The target is an XRE family transcriptional regulator.

Target sequence: MISNLIKNDIERNPRMKRTYQDQDEALEFAMAVVKLRDELGWSQRKLADALGKPQSTIARIENGDSKPNLDTMEAIARVTNKQLKIAYI

Starting antibody Fv, with heavy chain (HC) and light chain (LC) each numbered sequentially: VH: EVQLVQSGAEVKKPGSSVKVSCKASGGTSSDYSVSWVRQAPGQGLEWMGGIFSVLGITNYAQKFQGRVTITADESTSTAYMELSSLRSEDTAVYYCARKEYTENLVSTISWGQGTLVTVSS VL: NFMLTQPHSVSESPGKTVTISCTRSSGSIGDMYVYWYQQRPGSAPTTVIYRSTERASGVPDRFSGSIDSSSNSASLTISGLKTEDEADYYCQSTDDSGLAKVFGGGTKLTVL

Every structure and every effect on binding described here is predicted by computation, not measured.

## Variant 1: HC G56E

HC Gly56, in CDR-H2, only grazes target Lys82. With glutamate in its place, predicted affinity is essentially unchanged, and the starting design remains the reference. Glu56 forms a salt bridge with Lys82, but the cost of desolvating and ordering two flexible side chains may cancel the attraction.

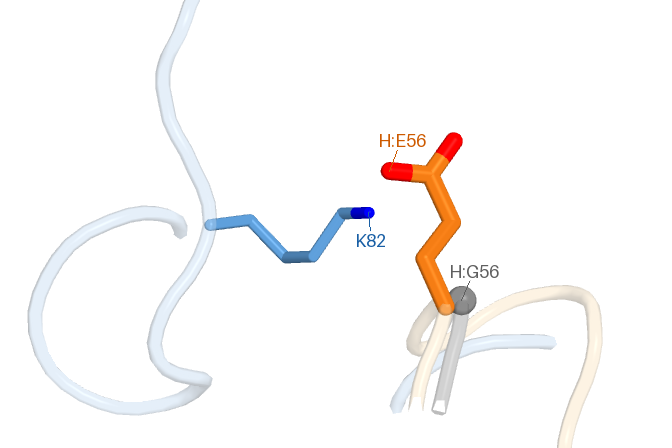
HC G56E beside target Lys82, with the old residue in gray, the new one in orange and the target in blue. Throughout, dashed lines are the polar contacts of just the one model drawn; a bond that most other predictions lack is treated as absent in the text.

## Variant 2: HC Y101R and L105Y

Both substitutions fall in CDR-H3. HC Tyr101 lies against target Lys35 and Asp38 and hydrogen-bonds to Asp38, while HC Leu105 rests on target Met31 and Val34. The pair is predicted to be severely damaging and is dropped. The complex cannot be modelled reliably, so the new contacts are unknown. Disrupted packing along the target helix is plausible, but neither substitution can be singled out.

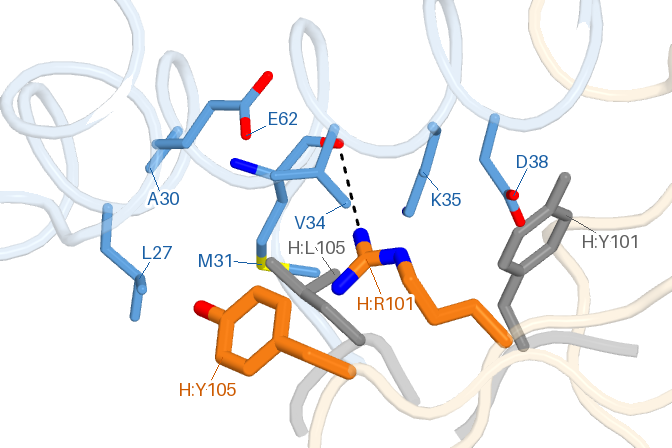
HC Y101R and L105Y with target Leu27, Ala30, Met31, Val34, Lys35, Asp38 and Glu62.

## Variant 3: LC Y33N

LC Tyr33, in CDR-L1, contacts target Arg37 and the Gly41–Ser43 loop, with a hydrogen bond to Arg37 and a main-chain hydrogen bond to Gly41. Predicted affinity is higher with asparagine, and this variant becomes the reference.

Asn33 keeps the Gly41 bond and adds one to the backbone of target Trp42. Elsewhere, LC Tyr35 now bonds to target Asp38, and HC Leu105 reaches target Ala30. A short amide probably suits the loop's exposed backbone, and removing the ring may let neighbouring residues settle closer.

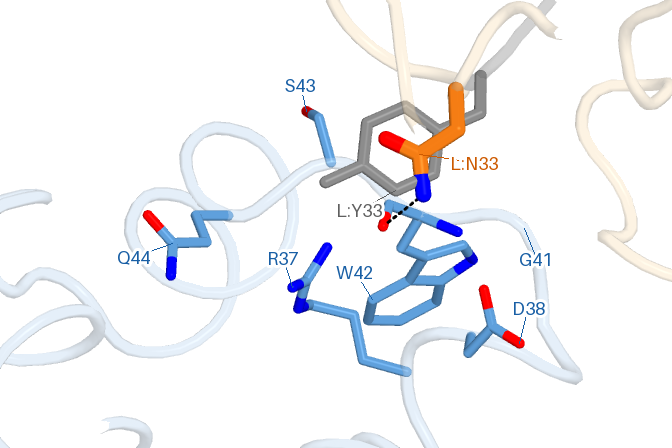
LC Y33N with target Arg37, Asp38 and Gly41 through Gln44.

## Variant 4: HC F52S and LC G98T

HC Phe52, in CDR-H2, makes only glancing contact with target Glu39, and LC Gly98, in CDR-L3, has no lasting contact with the target. Together the substitutions are predicted to be advantageous, and both enter the reference.

HC Ser52, Ser33 and Tyr101 all gain hydrogen bonds to Glu39, and Tyr101 also packs against it. The backbone of HC residues 53–55 gives up its bonds to that glutamate. LC Thr98 makes no steady contact, so serine is the likelier cause, perhaps by making room for the carboxylate among hydroxyl groups, though this variant cannot separate the two substitutions.

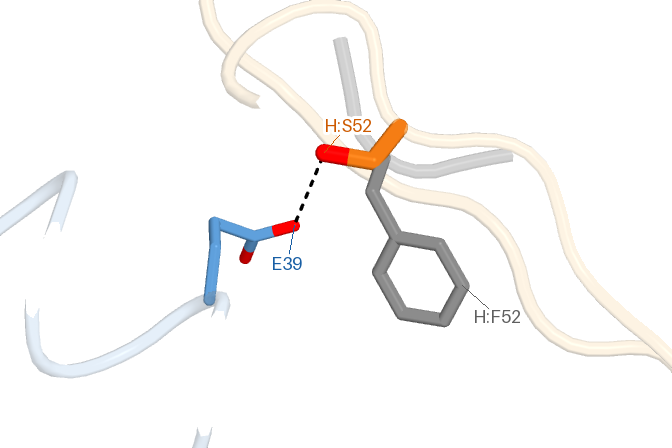
HC F52S with target Glu39.

## Variant 5: HC D31N and S33A

In CDR-H1, HC Asp31 lies against target Lys35 and forms a salt bridge with it, while HC Ser33 hydrogen-bonds to target Glu39. The double substitution is predicted to be tolerated, with no gain, so the reference stands. Asn31 retains the packing and hydrogen-bonds to Lys35, whereas Ala33 hardly reaches Glu39. A neutral partner may be enough for the lysine, and the glutamate's other partners probably cover for the missing hydroxyl.

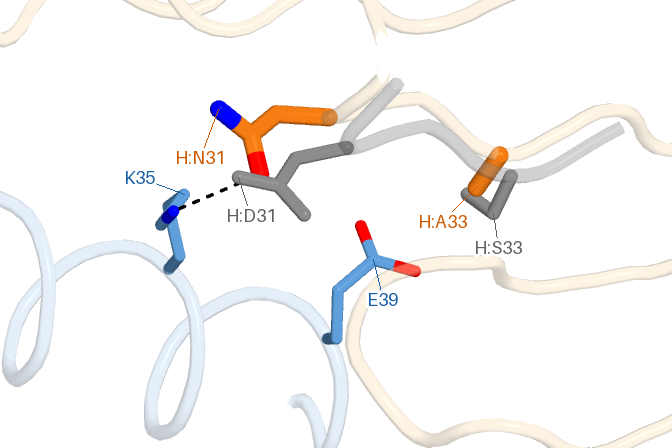
HC D31N and S33A with target Lys35 and Glu39.

## Variant 6: LC D31E

LC Asp31, in CDR-L1, bonds through its backbone to target Ser43 and pairs its charge with target Arg45. Lengthening it to glutamate leaves predicted affinity about level, and the reference is kept. The Ser43 bonds persist, but the side chain now lies along target Lys46 and forms its salt bridge there, while the LC Gly30 backbone loses its bond to Arg45. This looks like an even trade between neighbouring positive charges.

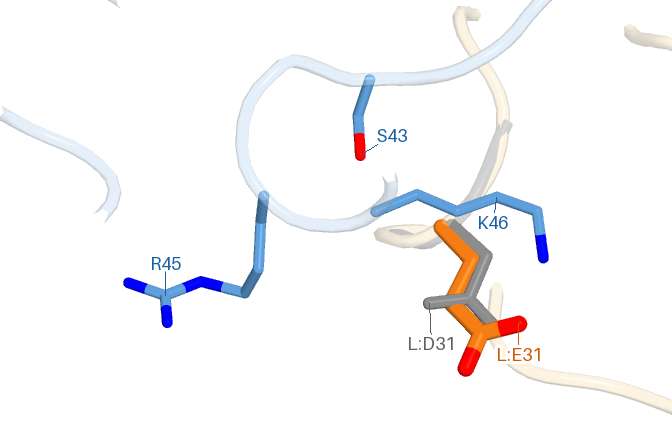
LC D31E with target Ser43, Arg45 and Lys46.

## Variant 7: HC L105V and LC D96W

In the reference, HC Leu105 touches target Leu27, Ala30, Met31 and Asn63. LC Asp96, in CDR-L3, has a hydrogen bond to target Trp42 and a salt bridge to target Lys46. Predicted affinity is much lower for this variant, and neither substitution is retained.

Val105 reaches only Met31 and Val34 of the target. Trp96 leans on Lys46 without replacing the polar interactions, and LC Arg51 is no longer close to target Arg37. The shorter hydrophobic reach, the lost carboxylate or both could account for the drop.

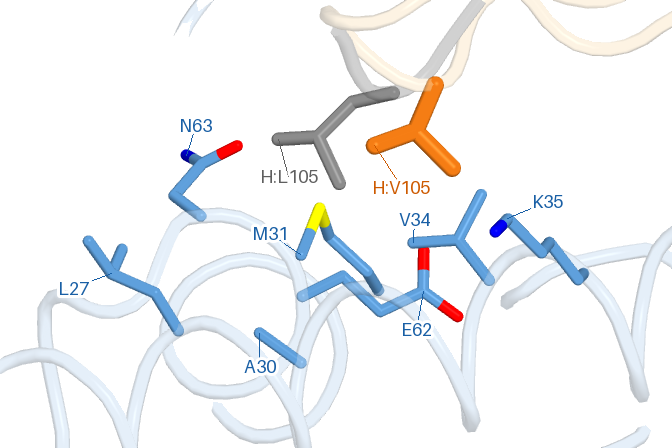
HC L105V with target residues including Leu27, Ala30, Met31, Val34 and Asn63.

## Variant 8: HC D31G

This substitution removes the HC Asp31 side chain, which packs and pairs with target Lys35. Predicted affinity holds steady, and the reference keeps aspartate. Gly31 scarcely meets Lys35, while HC Tyr101 picks up contact with target Val34. Taken with variant 5, this suggests that the salt bridge contributes little overall.

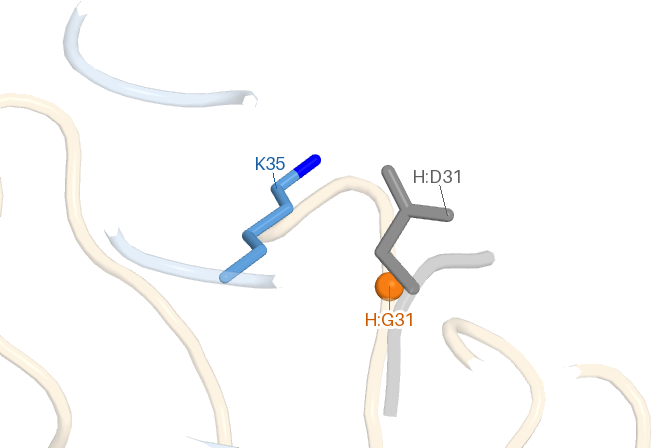
HC D31G with target Lys35.

## Variant 9: LC R51I

LC Arg51, in CDR-L2, rests on target Asp38 and forms a salt bridge with it, but also sits near the positive charge of target Arg37. Isoleucine is predicted to be tolerated without benefit and is not adopted. Ile51 just brushes Asp38. An attraction and a repulsion disappear together, and they may roughly offset each other.

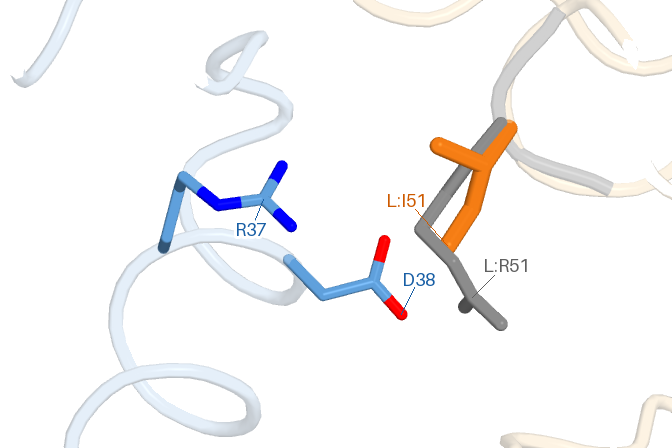
LC R51I with target Arg37 and Asp38.

## Variant 10: HC V106E

HC Val106, in CDR-H3, has no persistent contact with the target. Glutamate here gives higher predicted affinity and is carried into the reference. Glu106 does not engage the target either. HC Tyr101 loses its hydrogen bond to target Asp38, and HC Leu105 its contact with target Asn63. These contacts do not explain the gain; an effect on loop conformation or overall charge is possible.

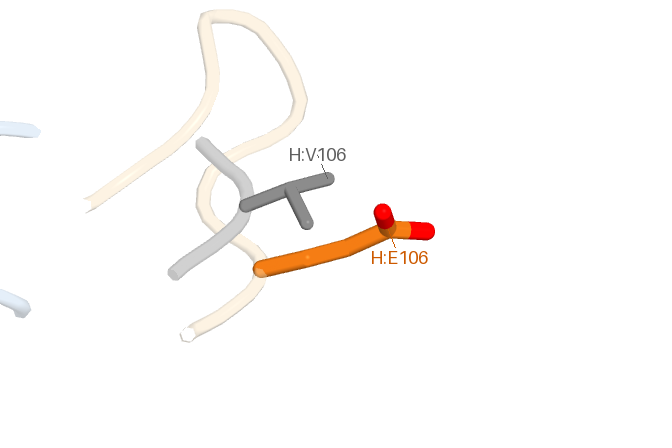
HC V106E, with no target residue near enough to draw.

## Variant 11: HC S52F

HC Ser52, hydrogen-bonded to target Glu39, returns to the starting phenylalanine. The reversal is predicted to be damaging, so serine stays.

Phe52 packs against Glu39, but HC Ser33 and Tyr101 lose their hold on that residue. Tyr101 bonds to target Asp38 again, and HC Leu105 regains target Leu27 and Asn63, apparently without making up the difference. Because only position 52 changes, this supports a role for serine in variant 4, probably through the polar network around Glu39.

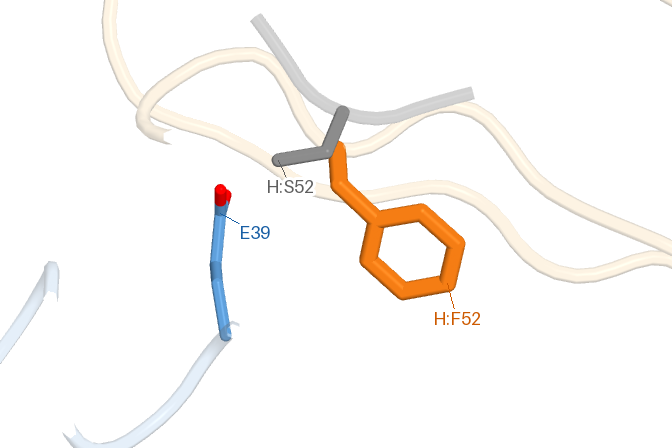
HC S52F with target Glu39.

## Variant 12: HC K99N and LC L99Y

HC Lys99, in CDR-H3, forms a salt bridge with target Asp38, and LC Leu99, in CDR-L3, sits against target Leu40. There is no appreciable change in predicted affinity, and the reference remains.

HC Asn99 hydrogen-bonds to target Glu39, and LC Tyr99 preserves the Leu40 contact. Asp38 gains bonds from HC Tyr101 and LC Asn33 while losing that from HC Ser107, and LC Asp96 loses its bond to target Trp42. The rearranged hydrogen bonds seem to compensate for the lost charge pair.

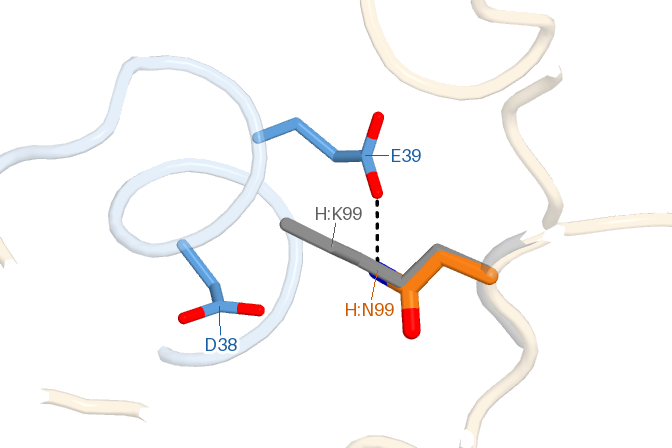
HC K99N with target Asp38 and Glu39.

## Variant 13: HC S52Y

Tyrosine replaces HC Ser52, whose hydroxyl bonds to target Glu39. Predicted affinity is far lower, and the substitution is discarded. Tyr52 lies against Glu39 and bonds to its backbone instead. HC Ser33 loses its Glu39 bond, and HC Val54 no longer packs against target Lys35 or Glu39, although HC Tyr101 regains its bond to target Asp38. The ring probably crowds the site, so a hydroxyl alone does not appear sufficient.

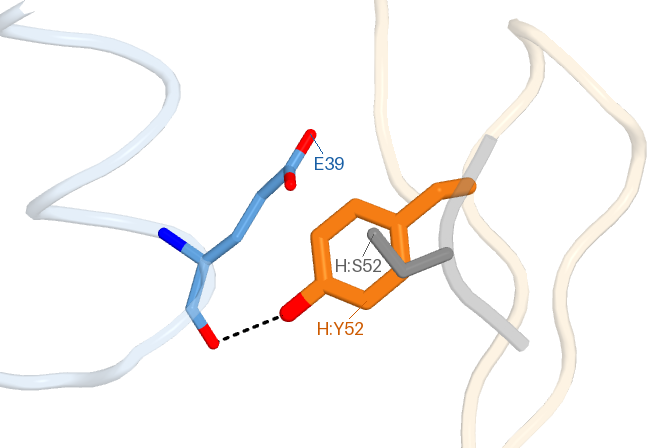
HC S52Y with target Glu39.

## Variant 14: HC S52T and I57L

HC Ser52 hydrogen-bonds to target Glu39, while HC Ile57, also in CDR-H2, has no stable target contact. Changing them to threonine and leucine is predicted to be strongly damaging, and the reference is unaltered.

Thr52 makes only marginal contact with Glu39. As with tyrosine, the HC Ser33 bond and the HC Val54 packing on target Lys35 and Glu39 are lost, while HC Tyr101 bonds to target Asp38. Even an added methyl group may be too much at position 52, but a contribution from Leu57 cannot be excluded.

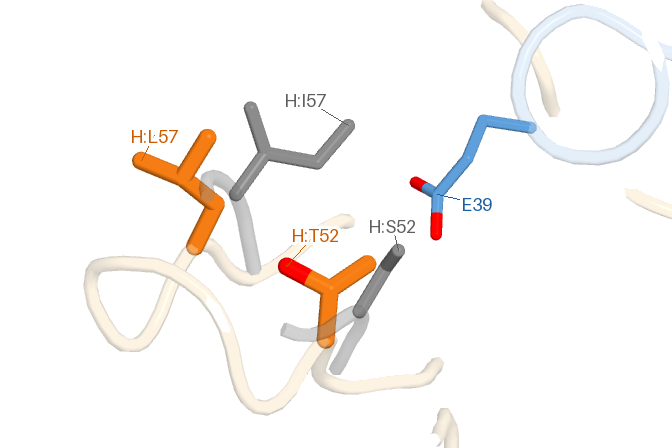
HC S52T and I57L with target Glu39, the old binder superimposed on the new pose.

## Variant 15: HC E103I

HC Glu103, in CDR-H3, only skims target Met31. With isoleucine, predicted affinity is much the same, and the substitution is not kept. Ile103 has no consistent target contact, which suggests that added hydrophobic surface finds no partner here.

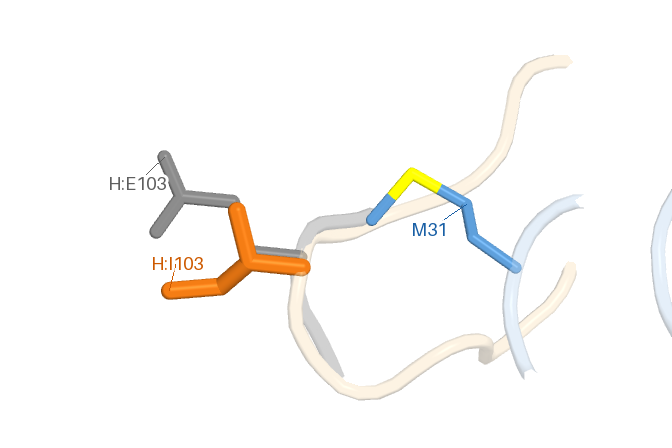
HC E103I with target Met31.

## Final design

The best design overall is variant 10, which carries HC F52S and V106E with LC Y33N and G98T. Its predicted affinity is much higher than that of the start, and its interface is modelled with confidence.

Final sequence: VH: EVQLVQSGAEVKKPGSSVKVSCKASGGTSSDYSVSWVRQAPGQGLEWMGGISSVLGITNYAQKFQGRVTITADESTSTAYMELSSLRSEDTAVYYCARKEYTENLESTISWGQGTLVTVSS VL: NFMLTQPHSVSESPGKTVTISCTRSSGSIGDMNVYWYQQRPGSAPTTVIYRSTERASGVPDRFSGSIDSSSNSASLTISGLKTEDEADYYCQSTDDSTLAKVFGGGTKLTVL

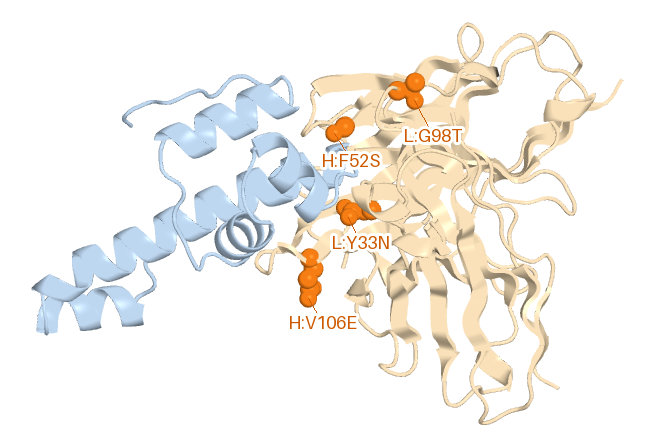
The whole final complex, with the target pale blue, the binder pale orange and side chains that differ from the start as orange spheres.

## What the predictions favor

The modelled interface centres on the target helix from Ala30 to Leu40 and the residues just beyond it. At target Glu39, the predictions favor a small hydrogen-bond donor, HC Ser52, accompanied by HC Ser33 and Tyr101, with HC Val54 and Leu55 packed alongside. They disfavor aromatic rings at position 52, and possibly threonine too.

At the target's Gly41–Ser43 loop, they favor backbone hydrogen bonds from CDR-L1 and a compact amide over tyrosine at LC position 33. They also support keeping aromatic HC Tyr101 and aliphatic HC Leu105 on the helix, and acidic LC Asp96 beside target Trp42 and Lys46, although the evidence for these comes from paired substitutions. Glutamate is preferred to valine at HC position 106, for no reason evident in the contacts.

There is more freedom at HC positions 31, 33, 56, 99 and 103 and LC positions 31, 51 and 99. Salt bridges added, moved or removed among these sites leave predicted affinity about the same, so the predictions favor preserving the close fit around target Glu39 and the adjoining loop over adding charge pairs.